# Reading an antibody interface on a DUF3509 domain

The target is a DUF3509 domain-containing protein from an Alphaproteobacteria bacterium. The surface the binder covers is mostly helical, with exposed hydrophobic side chains set among polar and charged ones. The binder is an antibody Fv, which reaches this surface with its CDR loops. All structures and binding effects here come from computation, and none has been measured.

Target sequence: MSHASNDPMLELLAQSLIAWRIAGSIRRTSGGAILLRAGRKEIRIEPAPNNLPFRWMVGVDGRERGAISLLAVLRQVRAAIDPGYTPNNRVRIAVSPPVPS

Starting Fv: VH: EVQLQESGPGLVKPSETLSLTCTVSGFSLDLYYISWVRQPPGKGLEWLGVMLLLGDTNYNSVFKSRLTISKDNSKNQVSLKLSSVTAADTAVYYCARVGYLPVGIDYWGQGTLVTVSS VL: DIVLTQSPDSLAVSLGERATINCRASESLVFLGLNLLHWFQQKPGQPPKLLIYRASNRASGIPDRFSGSGSRTDFTLTISSLQAEDVAVYYCHQNASTTQTFGGGTKVEIK

Co-folded model of the target and the binder:
């Protein structure tokens, strides 16, 4: 990781994997997306296009969903890679339309 | 300015519940984990648990059956409850921020002494 | 739980001389390629203060005389030239496991 100390999203994800005790790998790609591999999943995190009401796009095995906050990114990542995770706060009105699958 | 402040009763009777609050400022509980650590007088540091961003906790296995950590992001507060206390639970209790840079505990509260007295 | 064993329990060192503190873990502290071992300084009546994170990185504002080394299970904190203000108890800490632990502490005094 050549961008260690001033890459807050990458550091937050690494710290979260430690706390969840989930083995994996994280890197920032040359194109600027974060690629996370854990729990037999491939997660891609990148800034959302400026014309959408999201800050981030989170791809799980190629299926994308928008996120409006870092916490939403963490929730989507955790739900994808941690089979024991039961998000009691998952009942929210979705602000992201389903990505074509 | 990052600040953490512990508050709560300094004296707790045996068998009752110790209850403390950590009030934070200068950072968001949406972005940082909070850990609780205690230190019995004249002894070393004991890690109690950490409150994760998504609202779940990791507890020290020794205290797990008696320990609850919770948070209220709207009040900038993280709470600690330890049930069925004995004199062995007399300690200075700290809350502390878990940082990204560096990874690990980077800021500590002032600490508050809780005495369990029969 | 991962046990951290510090040695010695106490250490007396002359001003300007070298102090060496060891921390040994019962299991490897490597996670995601990182040595998750940290060092704290605690002076009487004060909360602990971060000195070294991830085995060898000095925290902000920590003087160059403090250094950390080691990997996996064996770690060392070195104070290259002890100063009067370095009299304290030093703790190692690991967050490589869901139950985090501290070493028992090493008291450093001036001889």
């Amino acid at each position: 990781m050549s961008h260690a100390s001033n890459d807050p999203m990458l550091e937050l994800l690494a710290q979260s994997l430690i706390a969840w005790r989930i083995a994996g790998s994280i890197r920032r790609t040359s194109g600027g997306a974060i690629l996370l591999r854990a729990g037999r999943k491939e997660i891609r995190i990148e800034p959302a296009p400026n014309n959408l009401p999201f800050r981030w796009m989170v791809g799980v095995d190629g299926r994308e969903r928008g996120a409006i906050s870092l916490l939403a990114v963490l929730r989507q990542v955790r739900a994808a890679i941690d089979p024991g995770y039961t998000p009691n706060n998952r009942v929210r009105i979705a602000v992201s339309p389903p990505v074509p699958s | 300015e990052v600040q953490l402040q512990e508050s709560g009763p300094g004296l707790v009777k045996p068998s009752e519940t110790l209850s403390l609050t950590c009030t934070v400022s200068g950072f968001s509980l949406d972005l940082y984990y909070i850990s609780w650590v205690r230190q019995p007088p004249g002894k070393g540091l004991e890690w109690l648990g950490v409150m994760l961003l998504l609202g779940d906790t990791n507890y020290n296995s020794v205290f797990k059956s008696r320990l609850t950590i919770s948070k209220d992001n709207s009040k900038n507060q993280v709470s600690l409850k330890l049930s069925s206390v004995t004199a062995a639970d007399t300690a200075v209790y700290y809350c502390a921020r878990v940082g990204y840079l560096p990874v690990g505990i980077d800021y500590w509260g002032q600490g508050t002494l809780v005495t369990v007295s029969s | 739980d991962i046990v951290l064993t510090q040695s010695p329990d106490s250490l007396a060192v002359s001003l300007g001389e070298r102090a060496t503190i060891n921390c040994r873990a019962s299991e490897s502290l490597v996670f995601l390629g990182l040595n998750l071992l940290h060092w704290f300084q605690q002076k009487p009546g004060q909360p602990p203060k971060l000195l070294i994170y991830r085995a060898s990185n000095r925290a902000s504002g920590i003087p160059d005389r403090f250094s950390g080394s080691g990997s996996r299970t064996d770690f060392t904190l070195t104070i290259s030239s002890l100063q009067a203000e370095d009299v304290a108890v030093y703790y190692c800490h690991q967050n490589a496991s869901t139950t985090q632990t501290f070493g028992g502490g090493t008291k450093v005094e001036i001889k």

Numbering runs sequentially along each chain. One target helix presents Glu11, Leu12, Gln15, Ser16, Ile18 and Ala19, followed by Arg21 in a loop. Another presents Leu70, Leu71, Leu74, Arg75 and Arg78. Each trial is compared with the baseline, the best design up to that point.

## Trial 1: light-chain p.Phe31Tyr and p.Ala96Thr

Predicted binding is reduced. In the starting design, light-chain Phe31 (CDR-L1) rests on target Leu17 and Ile18, while the backbone of light-chain Ala96 (CDR-L3) hydrogen-bonds to target Arg21. The variant has no reliable docking position, so its contacts cannot be read. Either an added hydroxyl near hydrophobic residues or a branched side chain in CDR-L3 could be responsible.

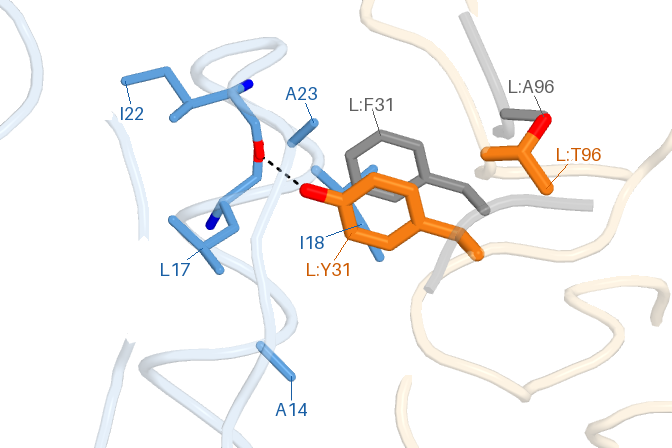
Light-chain p.Phe31Tyr and p.Ala96Thr near target Leu17 and Ile18, with old side chains gray, new ones orange and target residues blue. Dashes in these pictures mark polar contacts in a single prediction; a bond that most other predictions lack is treated as absent in the text.

## Trial 2: heavy-chain p.Asp56Glu, light-chain p.Leu36Phe and p.Thr98Ala

The modelled interface improves greatly. Heavy-chain Glu56 (CDR-H2) keeps the salt bridge to target Arg78 with a longer side chain, and light-chain Phe36 covers target Ile18 as leucine did. Light-chain Ala98 touches target Ala19 as well as Arg21.

Nearby, heavy-chain Leu54 gains target Trp20 and heavy-chain Asn58 bonds to target Arg21, though light-chain Leu32 loses target Leu17. The smaller alanine may allow a closer approach, but no swap can be credited alone. All three enter the baseline.

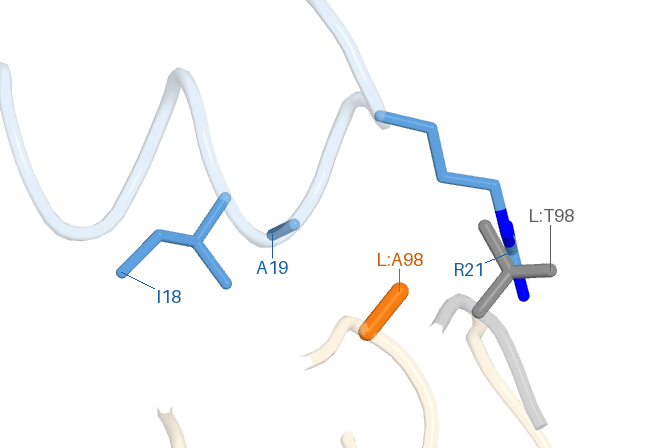
Light-chain p.Thr98Ala beside target Ile18, Ala19 and Arg21.

## Trial 3: heavy-chain p.Tyr100Phe, light-chain p.Leu34Phe

This pair reduces predicted binding. Without its hydroxyl, heavy-chain residue 100 (CDR-H3) retains target Pro8 and Leu12 but loses Glu11. Light-chain Phe34 reaches target Leu10 and Glu11, where leucine made only glancing contact. Meanwhile heavy-chain Leu31 and Leu53 lose target Leu70 and Leu12, respectively, so the added packing may come at the expense of fit elsewhere.

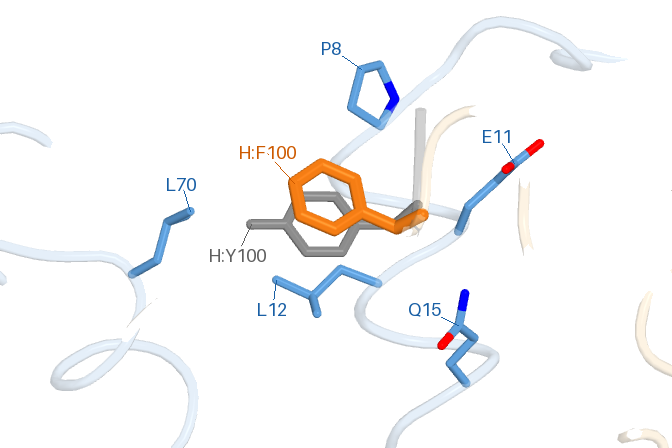
Heavy-chain p.Tyr100Phe with target Pro8, Glu11 and Leu12.

## Trial 4: heavy-chain p.Leu54Tyr and p.Leu101Phe

The modelled interface deteriorates sharply. Heavy-chain Leu54 (CDR-H2) nestles among target Trp20, Leu71, Leu74, Arg75, Arg78 and Tyr85. Tyrosine keeps only Arg75, despite hydrogen-bonding to it, and the binder shifts. Heavy-chain Phe101 holds target Pro8 but loses Asn6. A plausible inference is that the tyrosine ring is too large for the pocket leucine fills.

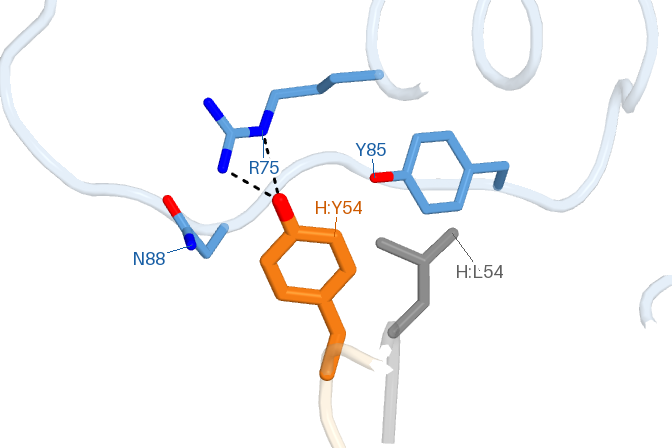
Heavy-chain p.Leu54Tyr near target Arg75, Tyr85 and Asn88, with the old binder laid onto the new pose.

## Trial 5: light-chain p.Ala96Met and p.Ser97Met

Predicted binding is much reduced. Both original CDR-L3 residues only graze target Ile18. Methionines could in principle extend that contact, yet the model finds no dependable placement for the variant. Sparse contact need not mean there is room for long side chains.

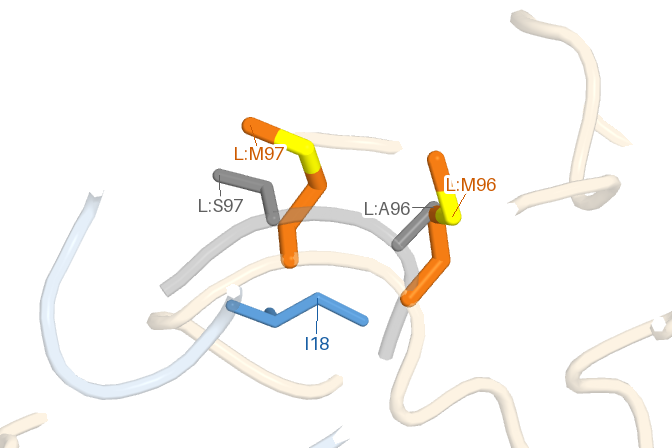
Light-chain p.Ala96Met and p.Ser97Met near target Ile18.

## Trial 6: heavy-chain p.Asn58Ile, light-chain p.Leu34Asp

Here too the modelled interface deteriorates markedly. Heavy-chain Asn58 hydrogen-bonds to target Arg21 and the backbone of Ala19. Isoleucine has no polar side-chain group and makes neither bond, a likely cost. Light-chain Asp34 merely brushes target His3, and its charge may be unwelcome near target Glu11.

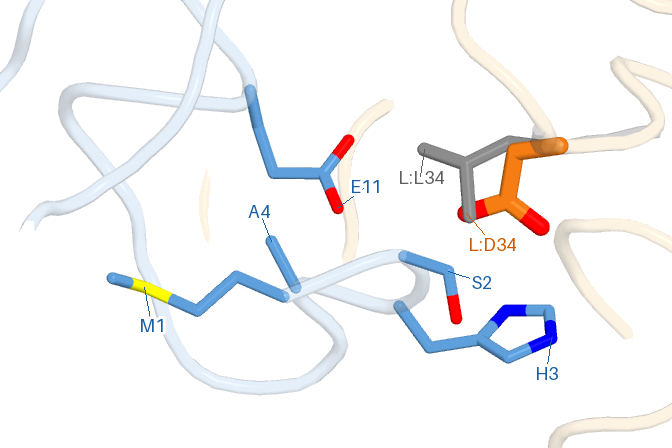
Light-chain p.Leu34Asp near target His3, Ala4 and Glu11.

## Trial 7: heavy-chain p.Tyr33Gln and p.Leu54Tyr

The swaps reduce predicted binding. Heavy-chain Tyr33 (CDR-H1) hydrogen-bonds to target Ser16, whereas the shorter glutamine finds no lasting partner. Heavy-chain Tyr54 again keeps only target Arg75, and the binder again moves. Seeing this with a different companion swap strengthens the suspicion that tyrosine fits the pocket poorly.

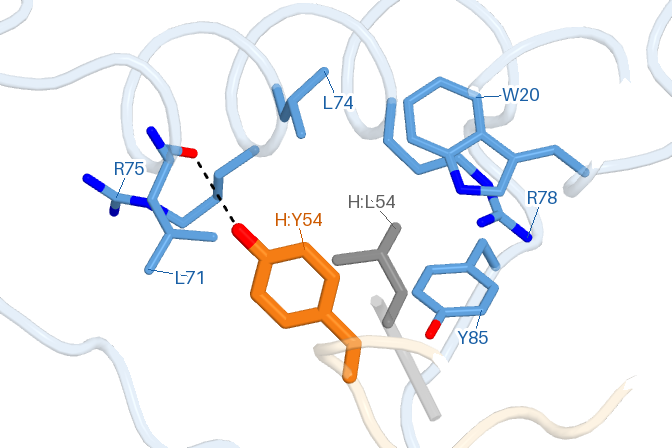
Heavy-chain p.Leu54Tyr with target Trp20, Leu74, Arg75, Arg78 and Tyr85.

## Trial 8: heavy-chain p.Leu54Met, light-chain p.Ala96Tyr

A large reduction in predicted binding follows. Flexible methionine replaces the pocket-filling heavy-chain leucine, and a bulky ring replaces the light-chain alanine near target Ile18. No trustworthy pose emerges. This echoes the other enlargements of light-chain Ala96, so methionine itself cannot be judged.

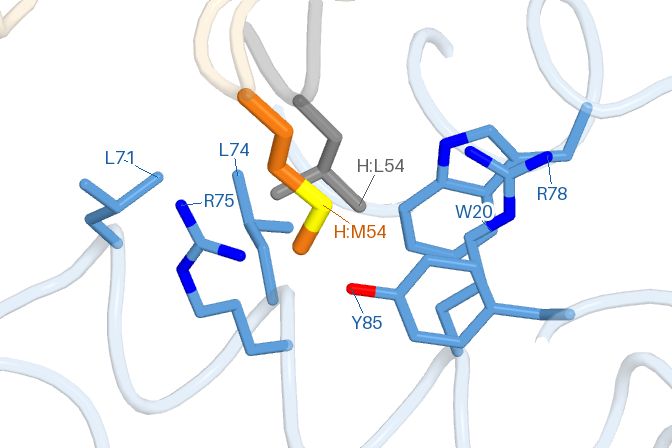
Heavy-chain p.Leu54Met with target Trp20, Leu71, Leu74 and Arg78.

## Trial 9: heavy-chain p.Tyr33Arg and p.Asn58Phe

The modelled interface deteriorates severely. Heavy-chain Arg33 skims target Leu12 and Gln15 without bonding to Ser16. Heavy-chain Phe58 lies against target Ala19 but gives up both of asparagine's hydrogen bonds. The backbone bond from heavy-chain Gly99 to target Gln15 also disappears. New light-chain contacts apparently cannot replace this polar network.

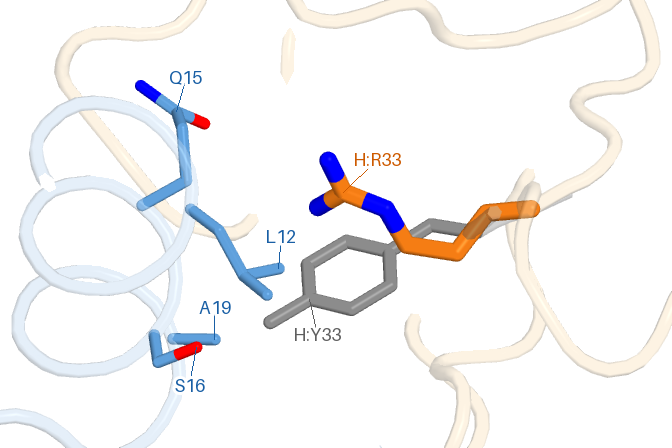
Heavy-chain p.Tyr33Arg near target Leu12, Gln15, Ser16 and Ala19.

## Trial 10: heavy-chain p.Tyr33Arg and p.Leu53Asn

Predicted binding is strongly reduced, and the docking becomes uncertain. In the baseline, heavy-chain Leu53 bridges the two helices through target Leu12 and Leu74. Polar asparagine is probably a poor match for those leucines, although removing the heavy-chain Tyr33 hydrogen bond may matter as much.

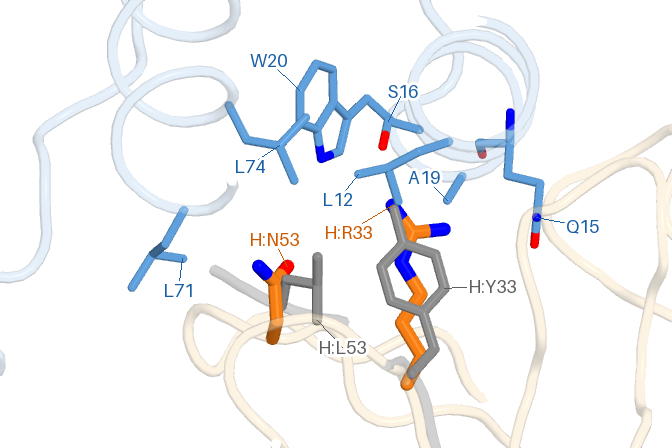
Heavy-chain p.Tyr33Arg and p.Leu53Asn near target Leu12, Ser16 and Leu74, with the variant laid onto the earlier design's pose.

## Trial 11: heavy-chain p.Leu52Ile and p.Tyr100Phe, light-chain p.Leu34Ala

Together these reduce predicted binding substantially. Heavy-chain Ile52 preserves the contact with target Ala19, and light-chain Ala34 meets target Met1. Heavy-chain Phe100 keeps only target Leu12, while the hydrogen bonds from heavy-chain Asn58 to target Arg21 and heavy-chain Gly99 to target Gln15 vanish. Both phenylalanine variants lose target Glu11 at position 100, hinting that the hydroxyl helps seat the ring.

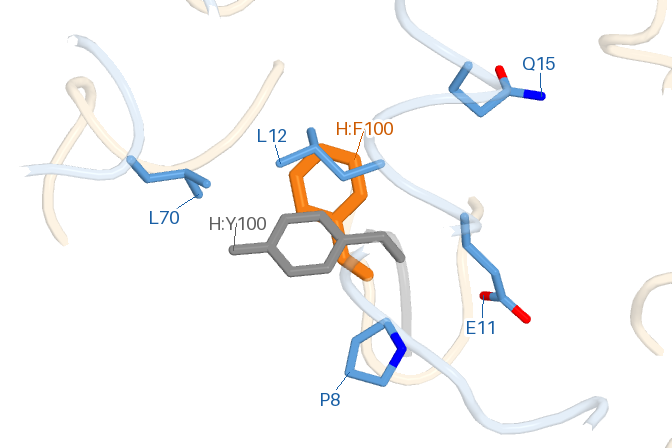
Heavy-chain p.Tyr100Phe beside target Pro8, Glu11, Leu12 and Gln15.

## Trial 12: heavy-chain p.Leu101Ser and p.Val103Pro

Predicted binding is improved. In CDR-H3, Ser101 gives up leucine's steady contacts with target Asn6 and Pro8, and Pro103 keeps target Glu11 but loses Gln15. The contacts do not explain the gain. Proline restricts the backbone and might steady the loop, while serine suits an exposed position. Both swaps are carried forward.

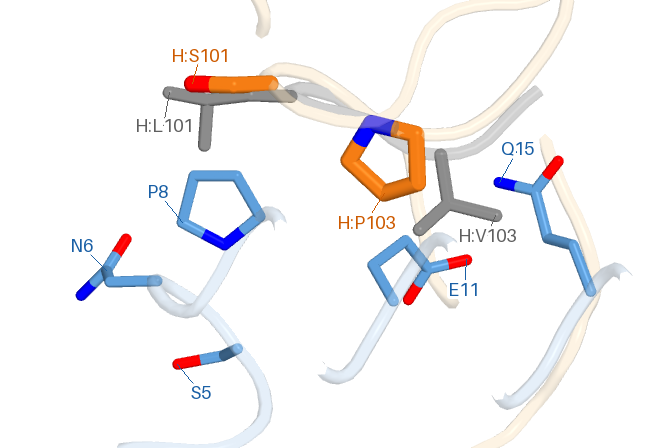
Heavy-chain p.Val103Pro and p.Leu101Ser near target Asn6, Pro8, Glu11 and Gln15.

## Trial 13: heavy-chain p.Asp30Glu and p.Leu54Ile

Predicted binding is essentially unchanged. Heavy-chain Glu30 leans on target Leu71, which aspartate only grazed. Heavy-chain Ile54 retains target Trp20, Arg75, Arg78 and Tyr85 but loses Leu71 and Leu74. The pocket seems to tolerate another branched aliphatic residue, though the swaps could offset each other. Neither is kept.

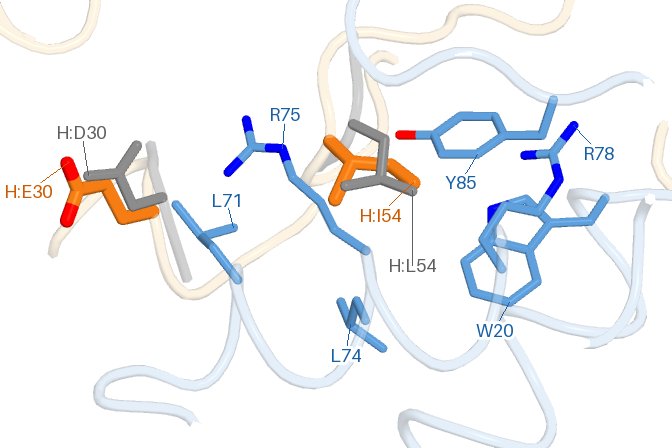
Heavy-chain p.Leu54Ile and p.Asp30Glu with target Trp20, Leu71, Leu74 and Arg78.

## Trial 14: heavy-chain p.Leu31Ser, light-chain p.Asn95Met

The modelled interface improves. Light-chain Met95 (CDR-L3) packs against target Gln15, which asparagine scarcely reached, and heavy-chain Tyr33 now packs there too. Heavy-chain Ser31 relinquishes most of leucine's contact with target Leu70. Closer enclosure of the glutamine may explain the gain, although neither swap is tested alone. The baseline takes both.

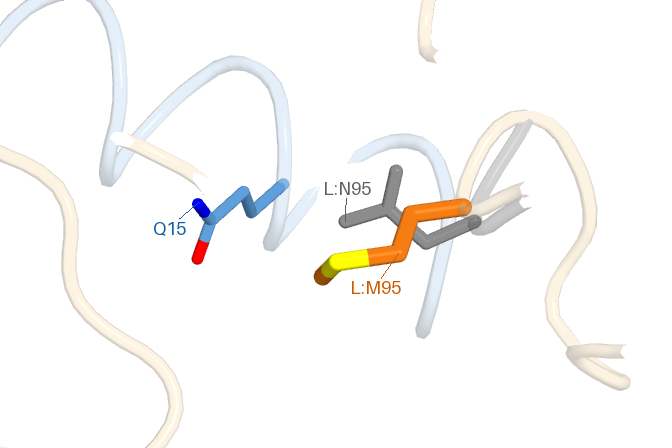
Light-chain p.Asn95Met beside target Gln15.

## Trial 15: heavy-chain p.Val98Asn, light-chain p.Asn57Thr

The modelled interface holds about level. Heavy-chain residue 98 only brushes target Gln15 in either form, and light-chain residue 57 (CDR-L2) has no stable target contact before or after. Heavy-chain Leu53 gains target Leu70 and Leu71 without evident benefit. The baseline stands.

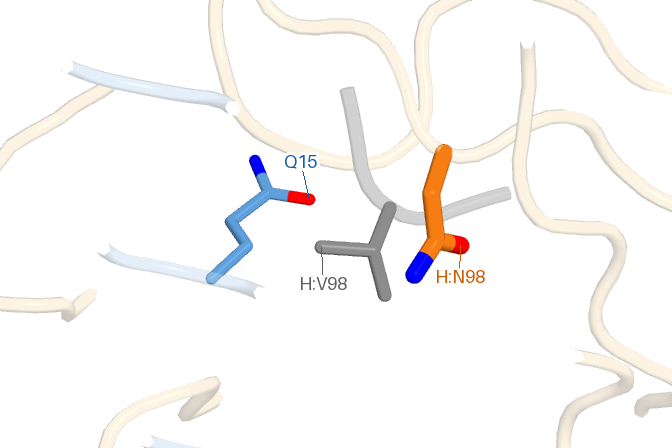
Heavy-chain p.Val98Asn near target Gln15.

## Trial 16: heavy-chain p.Gly99Thr and p.Tyr100Val, light-chain p.Leu32His

These swaps greatly reduce predicted binding. Heavy-chain Thr99 loses glycine's backbone bond to target Gln15, perhaps because a side chain crowds the loop. Heavy-chain Val100 keeps target Leu12 but loses Pro8 and Glu11. Light-chain His32 trades target Ala14 for backbone hydrogen bonds to target Gly24 and Ile26, and still packs against Ser25 and Ile26. Those gains apparently cannot offset the CDR-H3 losses.

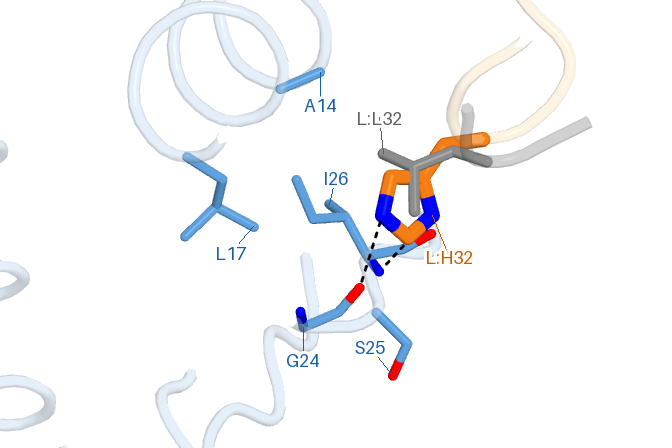
Light-chain p.Leu32His with target Ala14, Gly24, Ser25 and Ile26.

## Trial 17: heavy-chain p.Val98Asn, light-chain p.Phe31Lys and p.Thr99Val

Predicted binding stays about the same. Heavy-chain Asn98 and light-chain Val99 remain marginal, near target Gln15 and Arg21 respectively. Light-chain Lys31 abandons most of phenylalanine's packing on target Ala14, Leu17 and Ile18, but light-chain Leu32 picks up the latter two. A neighbour can seemingly cover this patch, which also cautions against blaming position 31 for trial 1. None of the swaps is adopted.

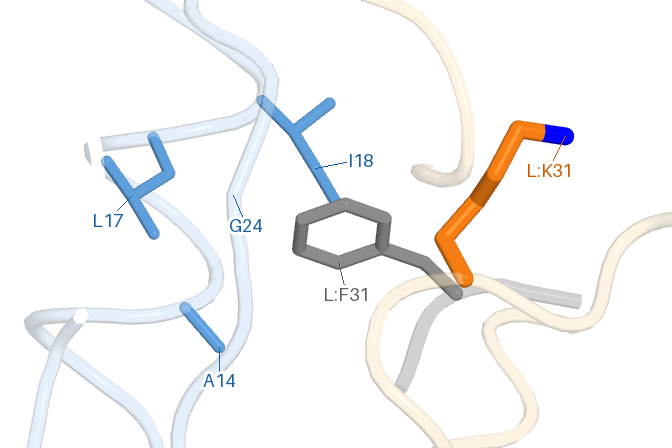
Light-chain p.Phe31Lys near target Ala14, Leu17 and Ile18.

## Trial 18: heavy-chain p.Ser31Arg, light-chain p.Met95Asp

The modelled interface deteriorates badly, leaving no credible pose. Aspartate replaces the light-chain methionine lying against target Gln15, and may bury an unpaired charge. Heavy-chain Arg31 brings bulk and charge where serine just reached target Leu70. Either could be disruptive.

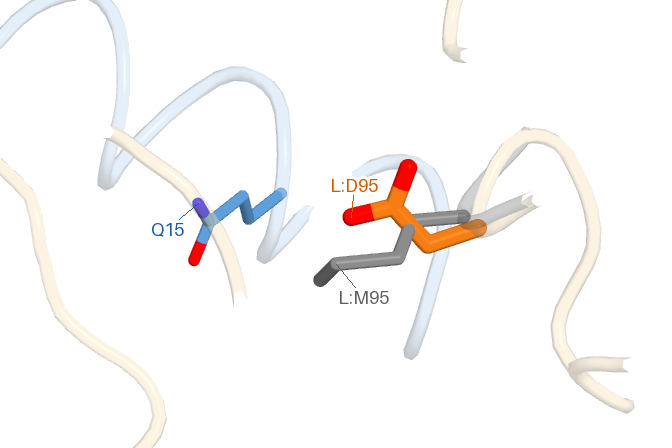
Light-chain p.Met95Asp near target Gln15, with the variant laid onto the earlier design's pose.

## The resulting design

The best design comes from trial 14. It carries heavy-chain p.Leu31Ser, p.Asp56Glu, p.Leu101Ser and p.Val103Pro, with light-chain p.Leu36Phe, p.Asn95Met and p.Thr98Ala. Predicted binding is greatly improved over the start, and the interface is modelled with confidence. In this model, light-chain Arg54 also forms a salt bridge with target Glu11, and heavy-chain Ser101 touches target Pro8.

Final Fv: VH: EVQLQESGPGLVKPSETLSLTCTVSGFSLDSYYISWVRQPPGKGLEWLGVMLLLGETNYNSVFKSRLTISKDNSKNQVSLKLSSVTAADTAVYYCARVGYSPPGIDYWGQGTLVTVSS VL: DIVLTQSPDSLAVSLGERATINCRASESLVFLGLNFLHWFQQKPGQPPKLLIYRASNRASGIPDRFSGSGSRTDFTLTISSLQAEDVAVYYCHQMASATQTFGGGTKVEIK

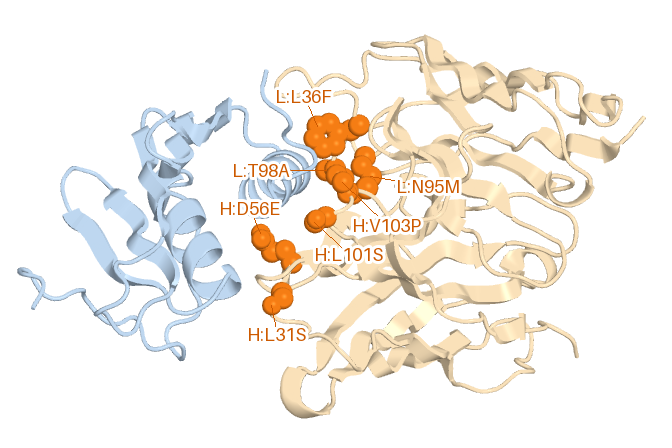
The whole final complex, with the target pale blue, the binder pale orange and side chains that differ from the start as orange spheres.

## What this target wants from a binder

Since every trial combines swaps, preferences at single positions remain inferences. Around target Trp20, Leu74, Arg75, Arg78 and Tyr85, the predictions favor branched aliphatic packing from heavy-chain Leu54, with Leu53 alongside and heavy-chain Glu56 pairing with the target's Arg78.

Along the other helix, they favor keeping precise hydrogen bonds: heavy-chain Tyr33 to target Ser16, heavy-chain Asn58 to target Ala19 and Arg21, and the heavy-chain Gly99 backbone to target Gln15. Heavy-chain Tyr100 covers target Pro8, Glu11 and Leu12, with small serine at 101 and proline at 103 nearby. From the light chain, the predictions favor Met95 against target Gln15, small Ala98 by target Ala19 and Arg21, and hydrophobic cover for target Ile18 from Phe36 and either Phe31 or Leu32.

They disfavor tyrosine at heavy-chain 54, enlarging light-chain Ala96, removing the hydrogen-bonding groups at heavy-chain 33 and 58, and replacing heavy-chain Tyr100. Polar asparagine at heavy-chain 53 and charge at heavy-chain 31 or light-chain 95 are also suspect. On this surface, extra bulk or an extra contact rarely appears to repay disturbing those anchors.